Scientist: Let's set out both chains before discussing any residue. The target is a DUF433 domain-containing protein from Chitinophagaceae.
Target: MESELYKSIVSNSEVCGGRATIKGTRLTVKTIMEHVIAGDSDEILLEAFPRLTKESLKHCKEFTTLLLDSKTLMNSFDYKNENASIDMIPRKKIRKF
The binder is an 87-residue minibinder.
Starting binder: QSPKPIFSAKAKGKIIYIWSFPDRRIIVIAELDSEEEAEELSELFKKSFPEAEKKFGSKLKKVKFFSLADIMILLGLNAEEILKILQ

The predicted pose of the binder on its target:
Amino acid sequence: MESELYKSIVSNSEVCGGRATIKGTRLTVKTIMEHVIAGDSDEILLEAFPRLTKESLKHCKEFTTLLLDSKTLMNSFDYKNENASIDMIPRKKIRKF
Amino acid sequence: QSPKPIFSAKAKGKIIYIWSFPDRRIIVIAELDSEEEAEELSELFKKSFPEAEKKFGSKLKKVKFFSLADIMILLGLNAEEILKILQ
């Protein structure tokens, strides 16, 4: 059974363990966004993944942004209310995971 | 050189800018009114994240910091979990 998550982003229990993928492919949003976050350009990604399109790459970015901006996550990851002066010095402030 | 947003995206009728700092293992998102504000925030990130949050936090209220690991966990969730988050 395939569920539509956001535009061309879907979940199919028989594809990649039901993780978010681009419809009609086995490309997970996680894999694509790992490259985006690492700094790979759109052009590099489109060349590296023939099944990826400019539109589906855009959908991956939009879908990720919706997850990060959700109110459900605000209390778990938004430390602004608990610590307005987060130093952002690596390792000292982000030592989990 | 100031870090630039790696992308921006429209979310619920607003524009969210995203910065990636792989060496620090964090992602920062911010709801901003213009590219000019994004450039200003980028310059502040070059100087200090606490100063960036101080200057823009009172105006924007939507500057959020995520660990890279948390983002990867979120992107690996199943449909039921994702749909709950999006509701």
């Amino acid at each position: 059974m395939e569920s539509e998550l956001y535009k061309s982003i879907v979940s199919n229990s028989e594809v990649c363990g039901g993780r978010a993928t681009i419809k009609g492919t086995r490309l997970t949003v996680k894999t694509i966004m790992e490259h985006v976050i690492a700094g790979d350009s759109d052009e590099i990604l489109l060349e590296a993944f023939p099944r990826l399109t400019k539109e589906s790459l855009k959908h991956c970015k939009e879908f990720t942004t919706l997850l990060l901006d959700s109110k459900t996550l605000m209390n778990s990851f938004d430390y602004k209310n608990e610590n307005a002066s987060i130093d952002m010095i690596p390792r000292k402030k982000i030592r989990k995971f | 050189q100031s870090p630039k947003p790696i992308f921006s995206a429209k979310a619920k009728g607003k524009i969210i800018y995203i910065w990636s700092f792989p060496d620090r293992r964090i992602i920062v998102i911010a709801e901003l009114d213009s590219e000019e504000e994004a450039e200003e925030l980028s310059e502040l990130f070059k100087k200090s994240f606490p100063e960036a949050e101080k200057k823009f936090g009172s105006k924007l209220k939507k500057v959020k910091f995520f660990s890279l690991a948390d983002i990867m966990i979120l992107l690996g969730l199943n449909a039921e979990e994702i749909l709950k988050i999006l509701q």
Where on the target does it sit?

Colleague: Mostly on two target helices, Val29 to Ala38 and Lys61 to Asp69, with help from the strand around Leu5 and the loop from Ser70 to Tyr79. Much of that surface is greasy: Val36, Ile37, Leu66, Leu67 and Leu68. There is charge too, notably Glu62 and Asp69. The binder answers with apolar side chains on its strands and last two helices, while its Lys14 and Lys64 form salt bridges with the target's Asp69. Everything here, poses and outcomes alike, is what a structure prediction model expects, and real binding may differ.

Scientist: The first mutant carries K14L, F49Y and L86R. In the parent, Lys14 pairs with the target's Asp69, Leu86 lies against its Leu66 and Leu67, and Phe49, on helix 2, has no lasting contact. What happens?

Colleague: It ranks far lower, so the parent stays. The model can't settle on a binding pose, so there are no new contacts to read. One plausible reason is charge: K14L removes the partner of Asp69, and L86R brings a positive charge to a leucine-rich patch. The three substitutions can't be separated here.

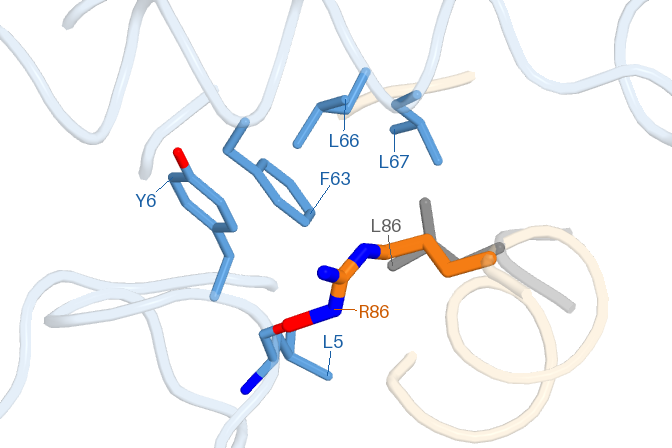
Close-up of L86R near the target's Leu66 and Leu67, with the old side chain in gray, the new one in orange and the target's residues in blue. Each close-up shows one of several predicted models, with close polar atoms joined by dashes; a bond that most other predictions lack is treated as absent in the text.

Scientist: Next, I26V, E53P and K64P together. Ile26 on strand 3 and Glu53 on helix 2 make no steady contact. Lys64, on strand 4, reaches Asp69 and also lies against the target's Met74.

Colleague: Predicted affinity falls sharply, and the parent is kept. Pro64 now rests on the target's Phe77, while Val26 and Pro53 still touch nothing steadily. The pose shifts: Lys12 picks up a salt bridge with Asp69, but Lys14 loses its own, Ile6 leaves Val36, and Ser20 drops its hydrogen bond to the backbone of Ile37. Proline fits poorly inside helices and strands, which may be the trouble, though the mutant doesn't show which substitution matters most.

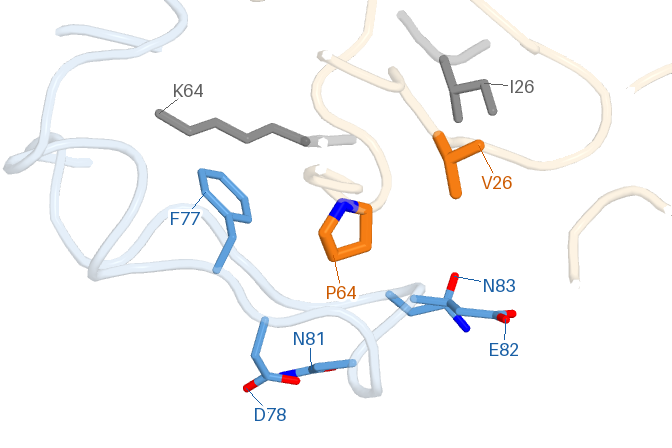
Close-up of K64P and I26V near the target's Phe77 and Asn81, with the old binder laid onto the new pose.

Scientist: Now a single substitution, D70A. Asp70 is on helix 4, against the target's Phe77.

Colleague: The mutant is a much poorer predicted binder than the parent, which remains in place. Again no pose emerges with any confidence. Alanine is smaller and uncharged, so the loss of the acid may matter, but one contact with Phe77 hardly explains so large a drop.

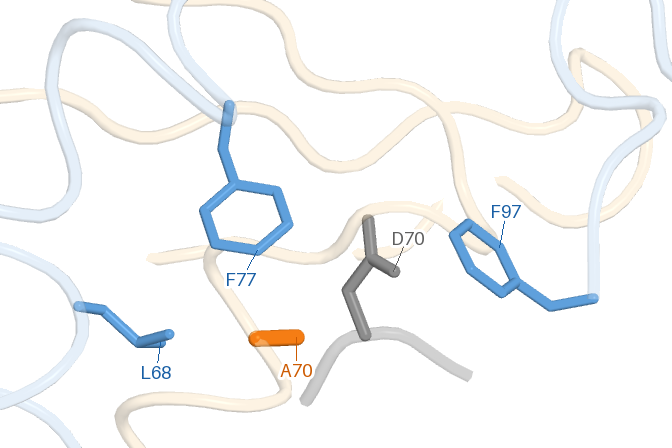
Close-up of D70A near the target's Leu68 and Phe77, with the variant laid onto the earlier design's pose.

Scientist: Then I18L, F49I and L68F. Ile18 on strand 2 only grazes the target's Thr65, Phe49 has no steady partner, and the binder's Leu68, on helix 4, sits on the target's Ile37.

Colleague: This mutant is far superior by the score, so all three substitutions carry forward into a new parent. Phe68 keeps the contact with Ile37, Ile49 now meets Tyr79, and Leu18 grazes the target's Leu68 as well as Thr65. The pose shifts, bringing Pro22 to Ala38 and Leu75 to Val29 and Phe63, while Lys64 gives up its salt bridge with Asp69. A likely reason is more apolar contact overall, but the gain belongs to the set, not to any one member.

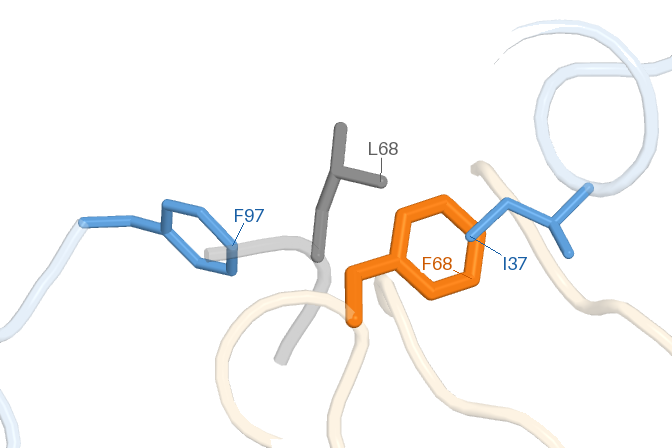
Close-up of L68F near the target's Ile37 and Phe97.

Scientist: On that parent, M72S. Met72 is on helix 4 and touches the target's Lys30 and Glu34.

Colleague: Predicted affinity stays about level, and the parent is retained. Ser72 swaps those contacts for a hydrogen bond to Glu34, and neighboring Ile71 gains contact with Ile37. Serine is small but polar, so the hydrogen bond may make up for the lost bulk.

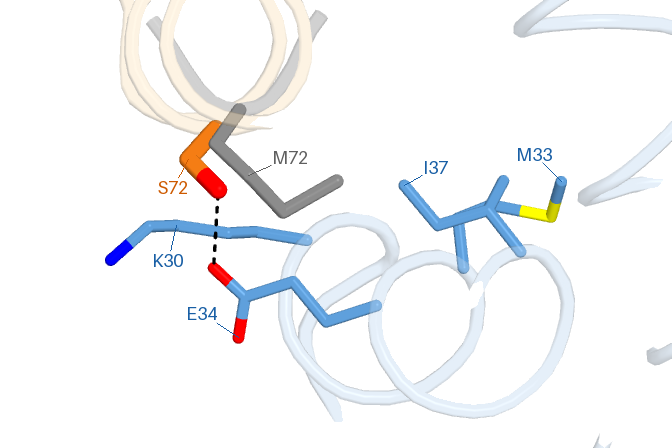
Close-up of M72S near the target's Lys30 and Glu34.

Scientist: What about I26K, D70M and I85M together? Ile26 has no steady contact, and Asp70 now only skims the target's Ile86. Ile85, on helix 5, rests on Leu67 and Leu73, and its backbone hydrogen-bonds to Ser70.

Colleague: It ranks far below the parent, which doesn't change. The model finds no trustworthy pose, so the new contacts are unknown. D70M removes the same acid that D70A did, which fits a need for negative charge there, but the other two substitutions could be to blame as well.

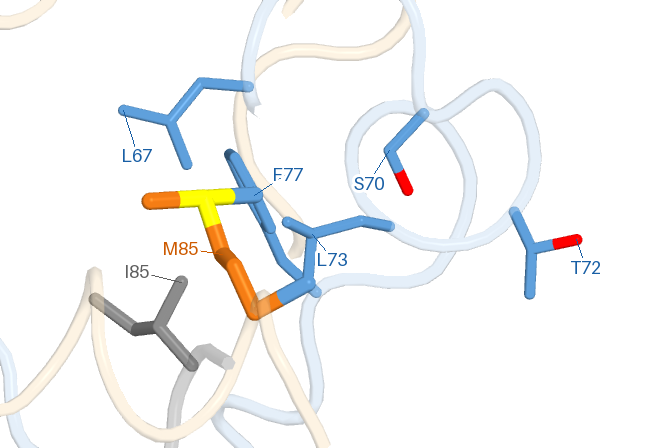
Close-up of I85M near the target's Leu67, Ser70 and Leu73.

Scientist: Another triple: A9L, R25I and F68K. Ala9, on strand 1, touches the target's Glu62 and Thr65. Arg25 has no steady contact, and Phe68 covers Ile37.

Colleague: The mutant is a poorer predicted binder, so the parent holds. Leu9 keeps both old contacts and adds Leu66, Ile25 finds nothing steady, and Lys68 still lies against Ile37. Nearby, Phe7 moves onto Glu62 and away from Met33, and Pro22 loses Ala38. Perhaps the larger residue at position 9 crowds Phe7, though F68K, which sets a charge against an apolar isoleucine, is confounded with it.

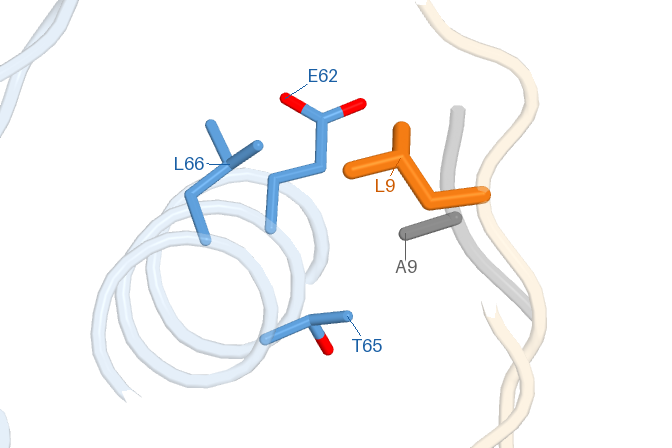
Close-up of A9L near the target's Glu62, Thr65 and Leu66.

Scientist: Two positions along the same strand, A11V. Ala11 only just reaches the target's Leu66.

Colleague: Predicted affinity rises, and as this is a single substitution, the gain is its own. Val11 joins the parent. It contacts both Glu62 and Leu66, and Lys12 now lies on Leu66 too, at the cost of Pro22's contact with Ala38. The extra apolar bulk probably covers Leu66 better than alanine does.

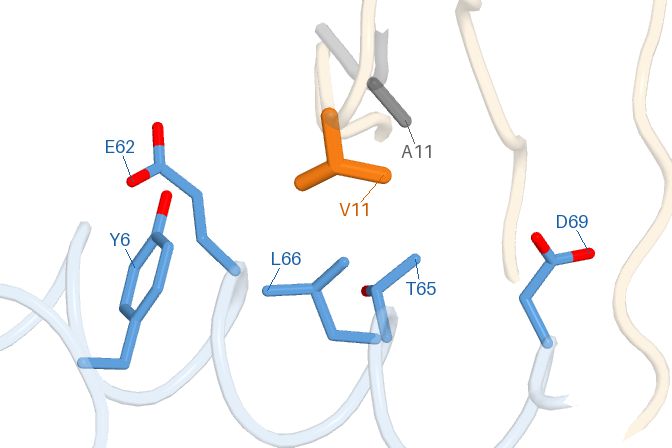
Close-up of A11V near the target's Glu62 and Leu66.

Scientist: Back to strand 2 with K14T, again replacing the lysine that pairs with Asp69.

Colleague: Its rank is lower, and the parent keeps its lysine. Thr14 makes no lasting contact. The binder's Glu31 is left close to Asp69, like charge near like, and Val11 loses Leu66. Threonine is neutral, so the likely cost is the missing positive charge.

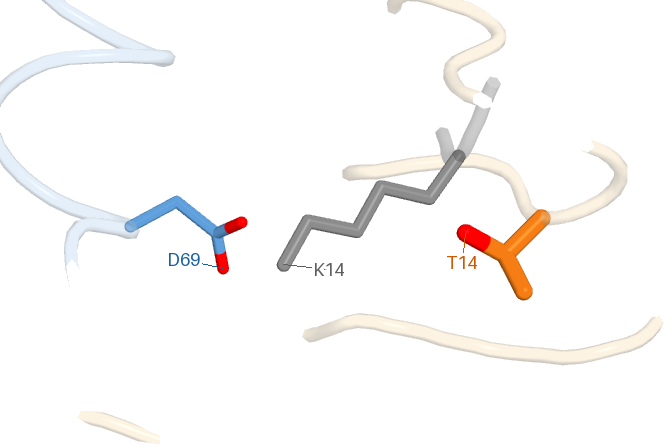
Close-up of K14T near the target's Asp69.

Scientist: And K14R at the same position, where lysine holds that salt bridge?

Colleague: There is hardly any difference by the score, so the parent goes on unchanged. Arg14 makes the same salt bridge with Asp69. Taken with K14T, this suggests that positive charge counts for more here than which basic residue supplies it.

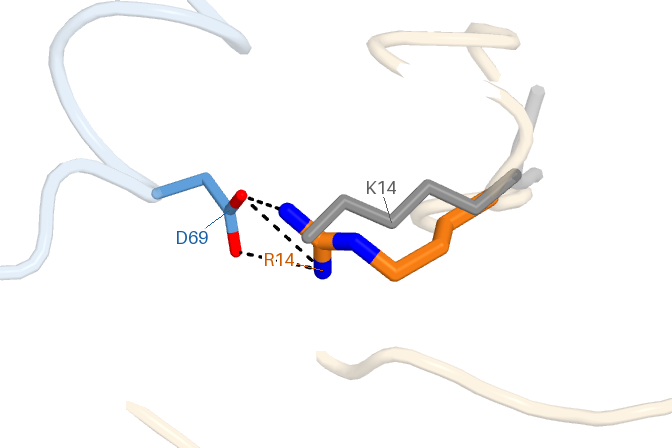
Close-up of K14R near the target's Asp69.

Scientist: F7H next. Phe7 on strand 1 lies across the target's Met33, Val36 and Lys61.

Colleague: The mutant is inferior by the score, and Phe7 stays in the parent. His7 keeps Lys61 and gains Glu62, but loses Met33 and Val36. The pose shifts as well, so that Ile6 leaves Val36 and Ala9 leaves Glu62 and Thr65. Histidine is aromatic but more polar than phenylalanine, which probably suits Met33 and Val36 less well.

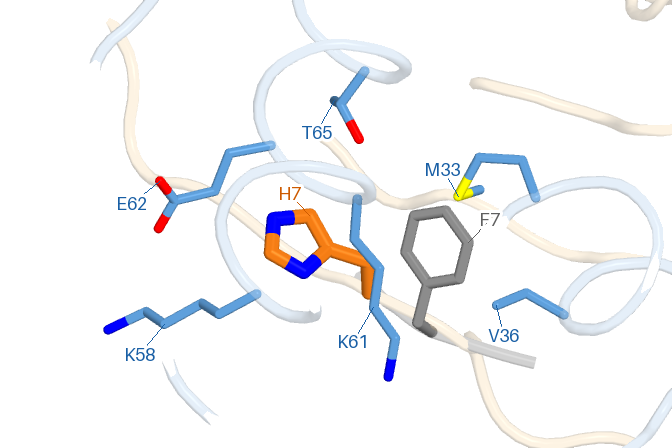
Close-up of F7H near the target's Met33, Val36 and Lys61.

Scientist: Another phenylalanine, on strand 4: F65K. Phe65 contacts the target's Phe77.

Colleague: Predicted affinity barely moves, and the parent remains. Lys65 has no steady partner, yet the pose adjusts and Leu86 gains Phe63. That gain may offset the loss, but the contacts don't settle it.

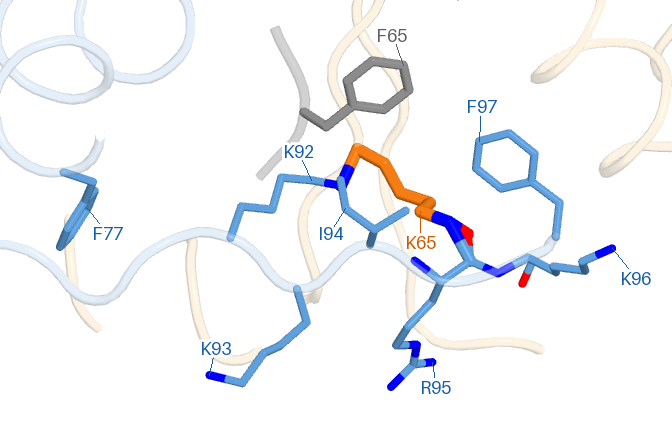
Close-up of F65K near the target's Phe77 and Phe97.

Scientist: Now E53R, F65H and L77F. Glu53 hydrogen-bonds to the target's Tyr79, Phe65 meets the target's Phe77, and the binder's Leu77, in a loop, touches Phe97.

Colleague: The mutant ranks level with the parent, which is kept. Arg53 still lies against Tyr79. His65 has only light contacts, spread from Asn75 to Lys92, and the binder's Phe77 leaves Phe97 to brush Gly18, Arg19 and Ala20. Together with F65K, this suggests that position 65 doesn't depend on an aromatic ring, though effects within this trio could cancel.

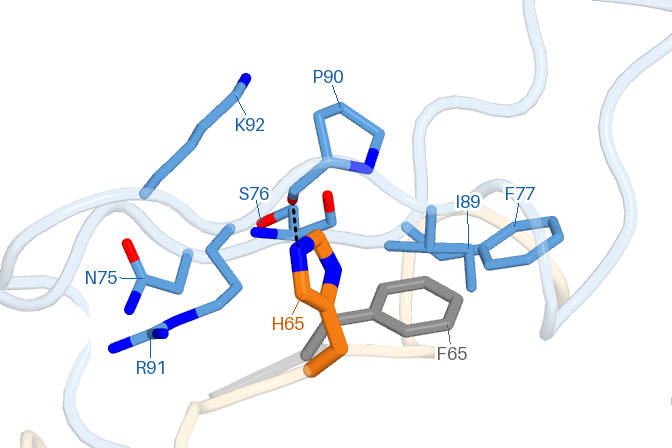
Close-up of F65H near the target's Asn75, Phe77 and Lys92.

Scientist: K46H, on helix 1? Lys46 just grazes the target's Ser85.

Colleague: Little changes in the prediction, and the parent stands. His46 grazes Asp87 instead. Elsewhere Arg24 gains Met88 and Phe65 gains Ile94, while Ile29 loses Asp69 and Lys64 loses its hydrogen bonds to the backbone of Leu68 and Ser70. Position 46 has only a marginal contact either way, which may be why the swap matters so little.

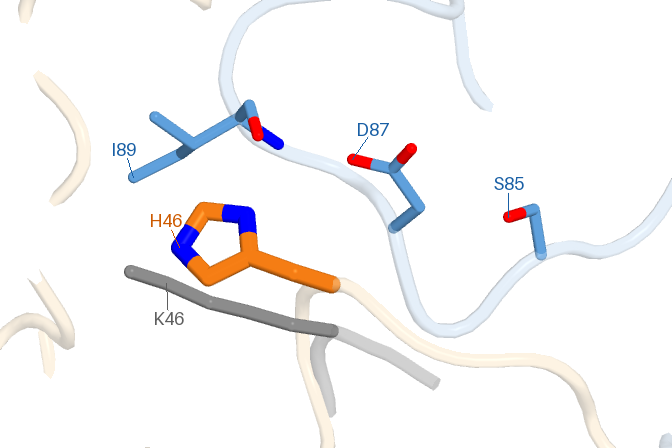
Close-up of K46H near the target's Ser85 and Asp87.

Scientist: Then V11K, I49E and I85V. Val11 covers Glu62 and Leu66, Ile49 meets Tyr79, and Ile85 lies on Leu67 and Phe97, with its backbone bonded to Ser70.

Colleague: Predicted affinity is lower, so none of these enters the parent. Lys11 gains a salt bridge with Asp69 and keeps Leu66, but Glu49 loses Tyr79. Val85 trades Phe97 for Leu73, and its backbone still bonds to Ser70, now to Thr72 as well. The pose shifts, with Ile6 losing Val36 and Phe7 losing Met33 and Val36. Charge replacing apolar bulk at positions 11 and 49 may be the problem, but the shares can't be divided.

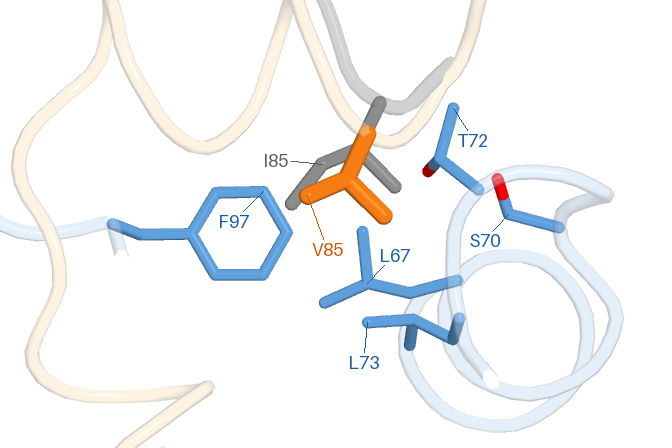
Close-up of I85V near the target's Leu67, Leu73 and Phe97.

Scientist: A9F returns to strand 1, where Ala9 touches Glu62 and Thr65.

Colleague: This one is a poorer predicted binder, and alanine stays in the parent. Phe9 keeps both contacts and adds Leu66, but Phe7 swings to Glu62 and loses Met33 and Val36, while Ile6 loses Val36. Size is the likely cause: A9L also came with a displaced Phe7.

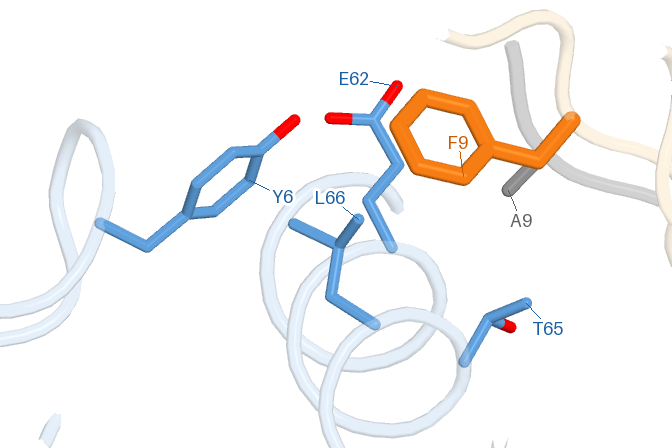
Close-up of A9F near the target's Glu62, Thr65 and Leu66.

Scientist: And S48A, L83V and I85M? Ser48, in a loop, skims Ala84. Leu83 rests on the target's Leu5, and Ile85 has the contacts you described.

Colleague: The mutant ranks far lower, and the parent is unchanged. Ala48 and Val83 have no steady contact. Met85 keeps its backbone hydrogen bond to Ser70 and touches Leu73, but loses Leu67 and Phe97. Ile49 also leaves Tyr79. Valine is shorter than leucine, which may be why Leu5 is lost, though the blame is shared among three substitutions.

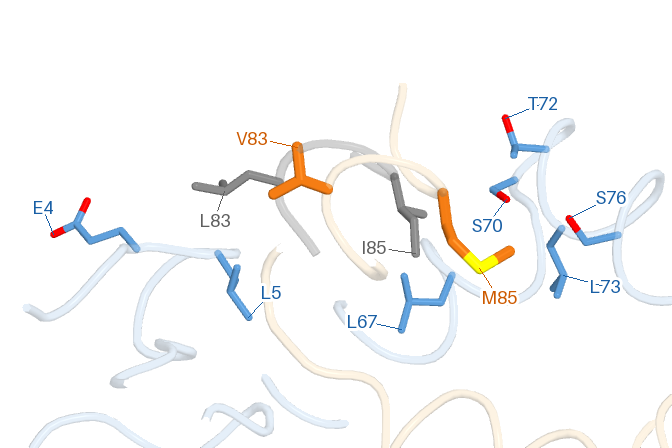
Close-up of I85M and L83V near the target's Leu5, Leu67 and Leu73.

Scientist: So which design comes out on top?

Colleague: The parent as it now stands, with I18L, F49I, L68F and A11V. It ranks far higher than the starting binder, and its pose is predicted with confidence.
Final binder: QSPKPIFSAKVKGKIIYLWSFPDRRIIVIAELDSEEEAEELSELFKKSIPEAEKKFGSKLKKVKFFSFADIMILLGLNAEEILKILQ

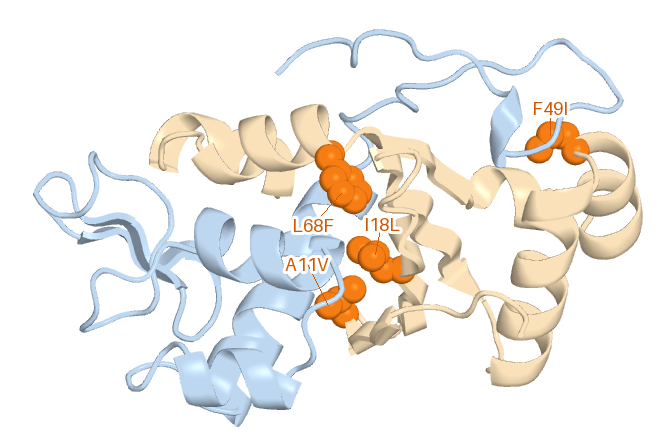
The whole final complex, with the target in pale blue, the binder in pale orange and the side chains that differ from the start as orange spheres.

Scientist: What does this target want from a binder, then?

Colleague: The predictions favor an apolar face with a few well-placed charges. On strand 1, they favor phenylalanine at position 7 for Met33 and Val36, a small residue at 9 so that Phe7 keeps its place, and valine at 11 over Glu62 and Leu66. At position 14 they favor a positive charge facing Asp69: arginine serves as well as lysine, and threonine does not.

Scientist: And the helices?

Colleague: Phe68 over Ile37 and Ile49 beside Tyr79 belong to the favored set, but neither was tested alone. Leu83 on Leu5, Ile85 near Leu67 and Leu86 on Leu66 and Leu67 look worth keeping, since every mutant that changed them ranks lower, always in company with other substitutions. Asp70 also looks important, as D70A alone is costly, although its contacts don't say why.

Scientist: Where is there freedom, and what should be avoided?

Colleague: Positions 46, 65 and 72 tolerate the changes tried, so polar residues are acceptable there. The predictions disfavor bulk at position 9 and loss of the positive charge at 14. With less certainty, because the edits came together, they also disfavor proline at 53 or 64 and charge placed against the apolar patches, as in L86R or F68K.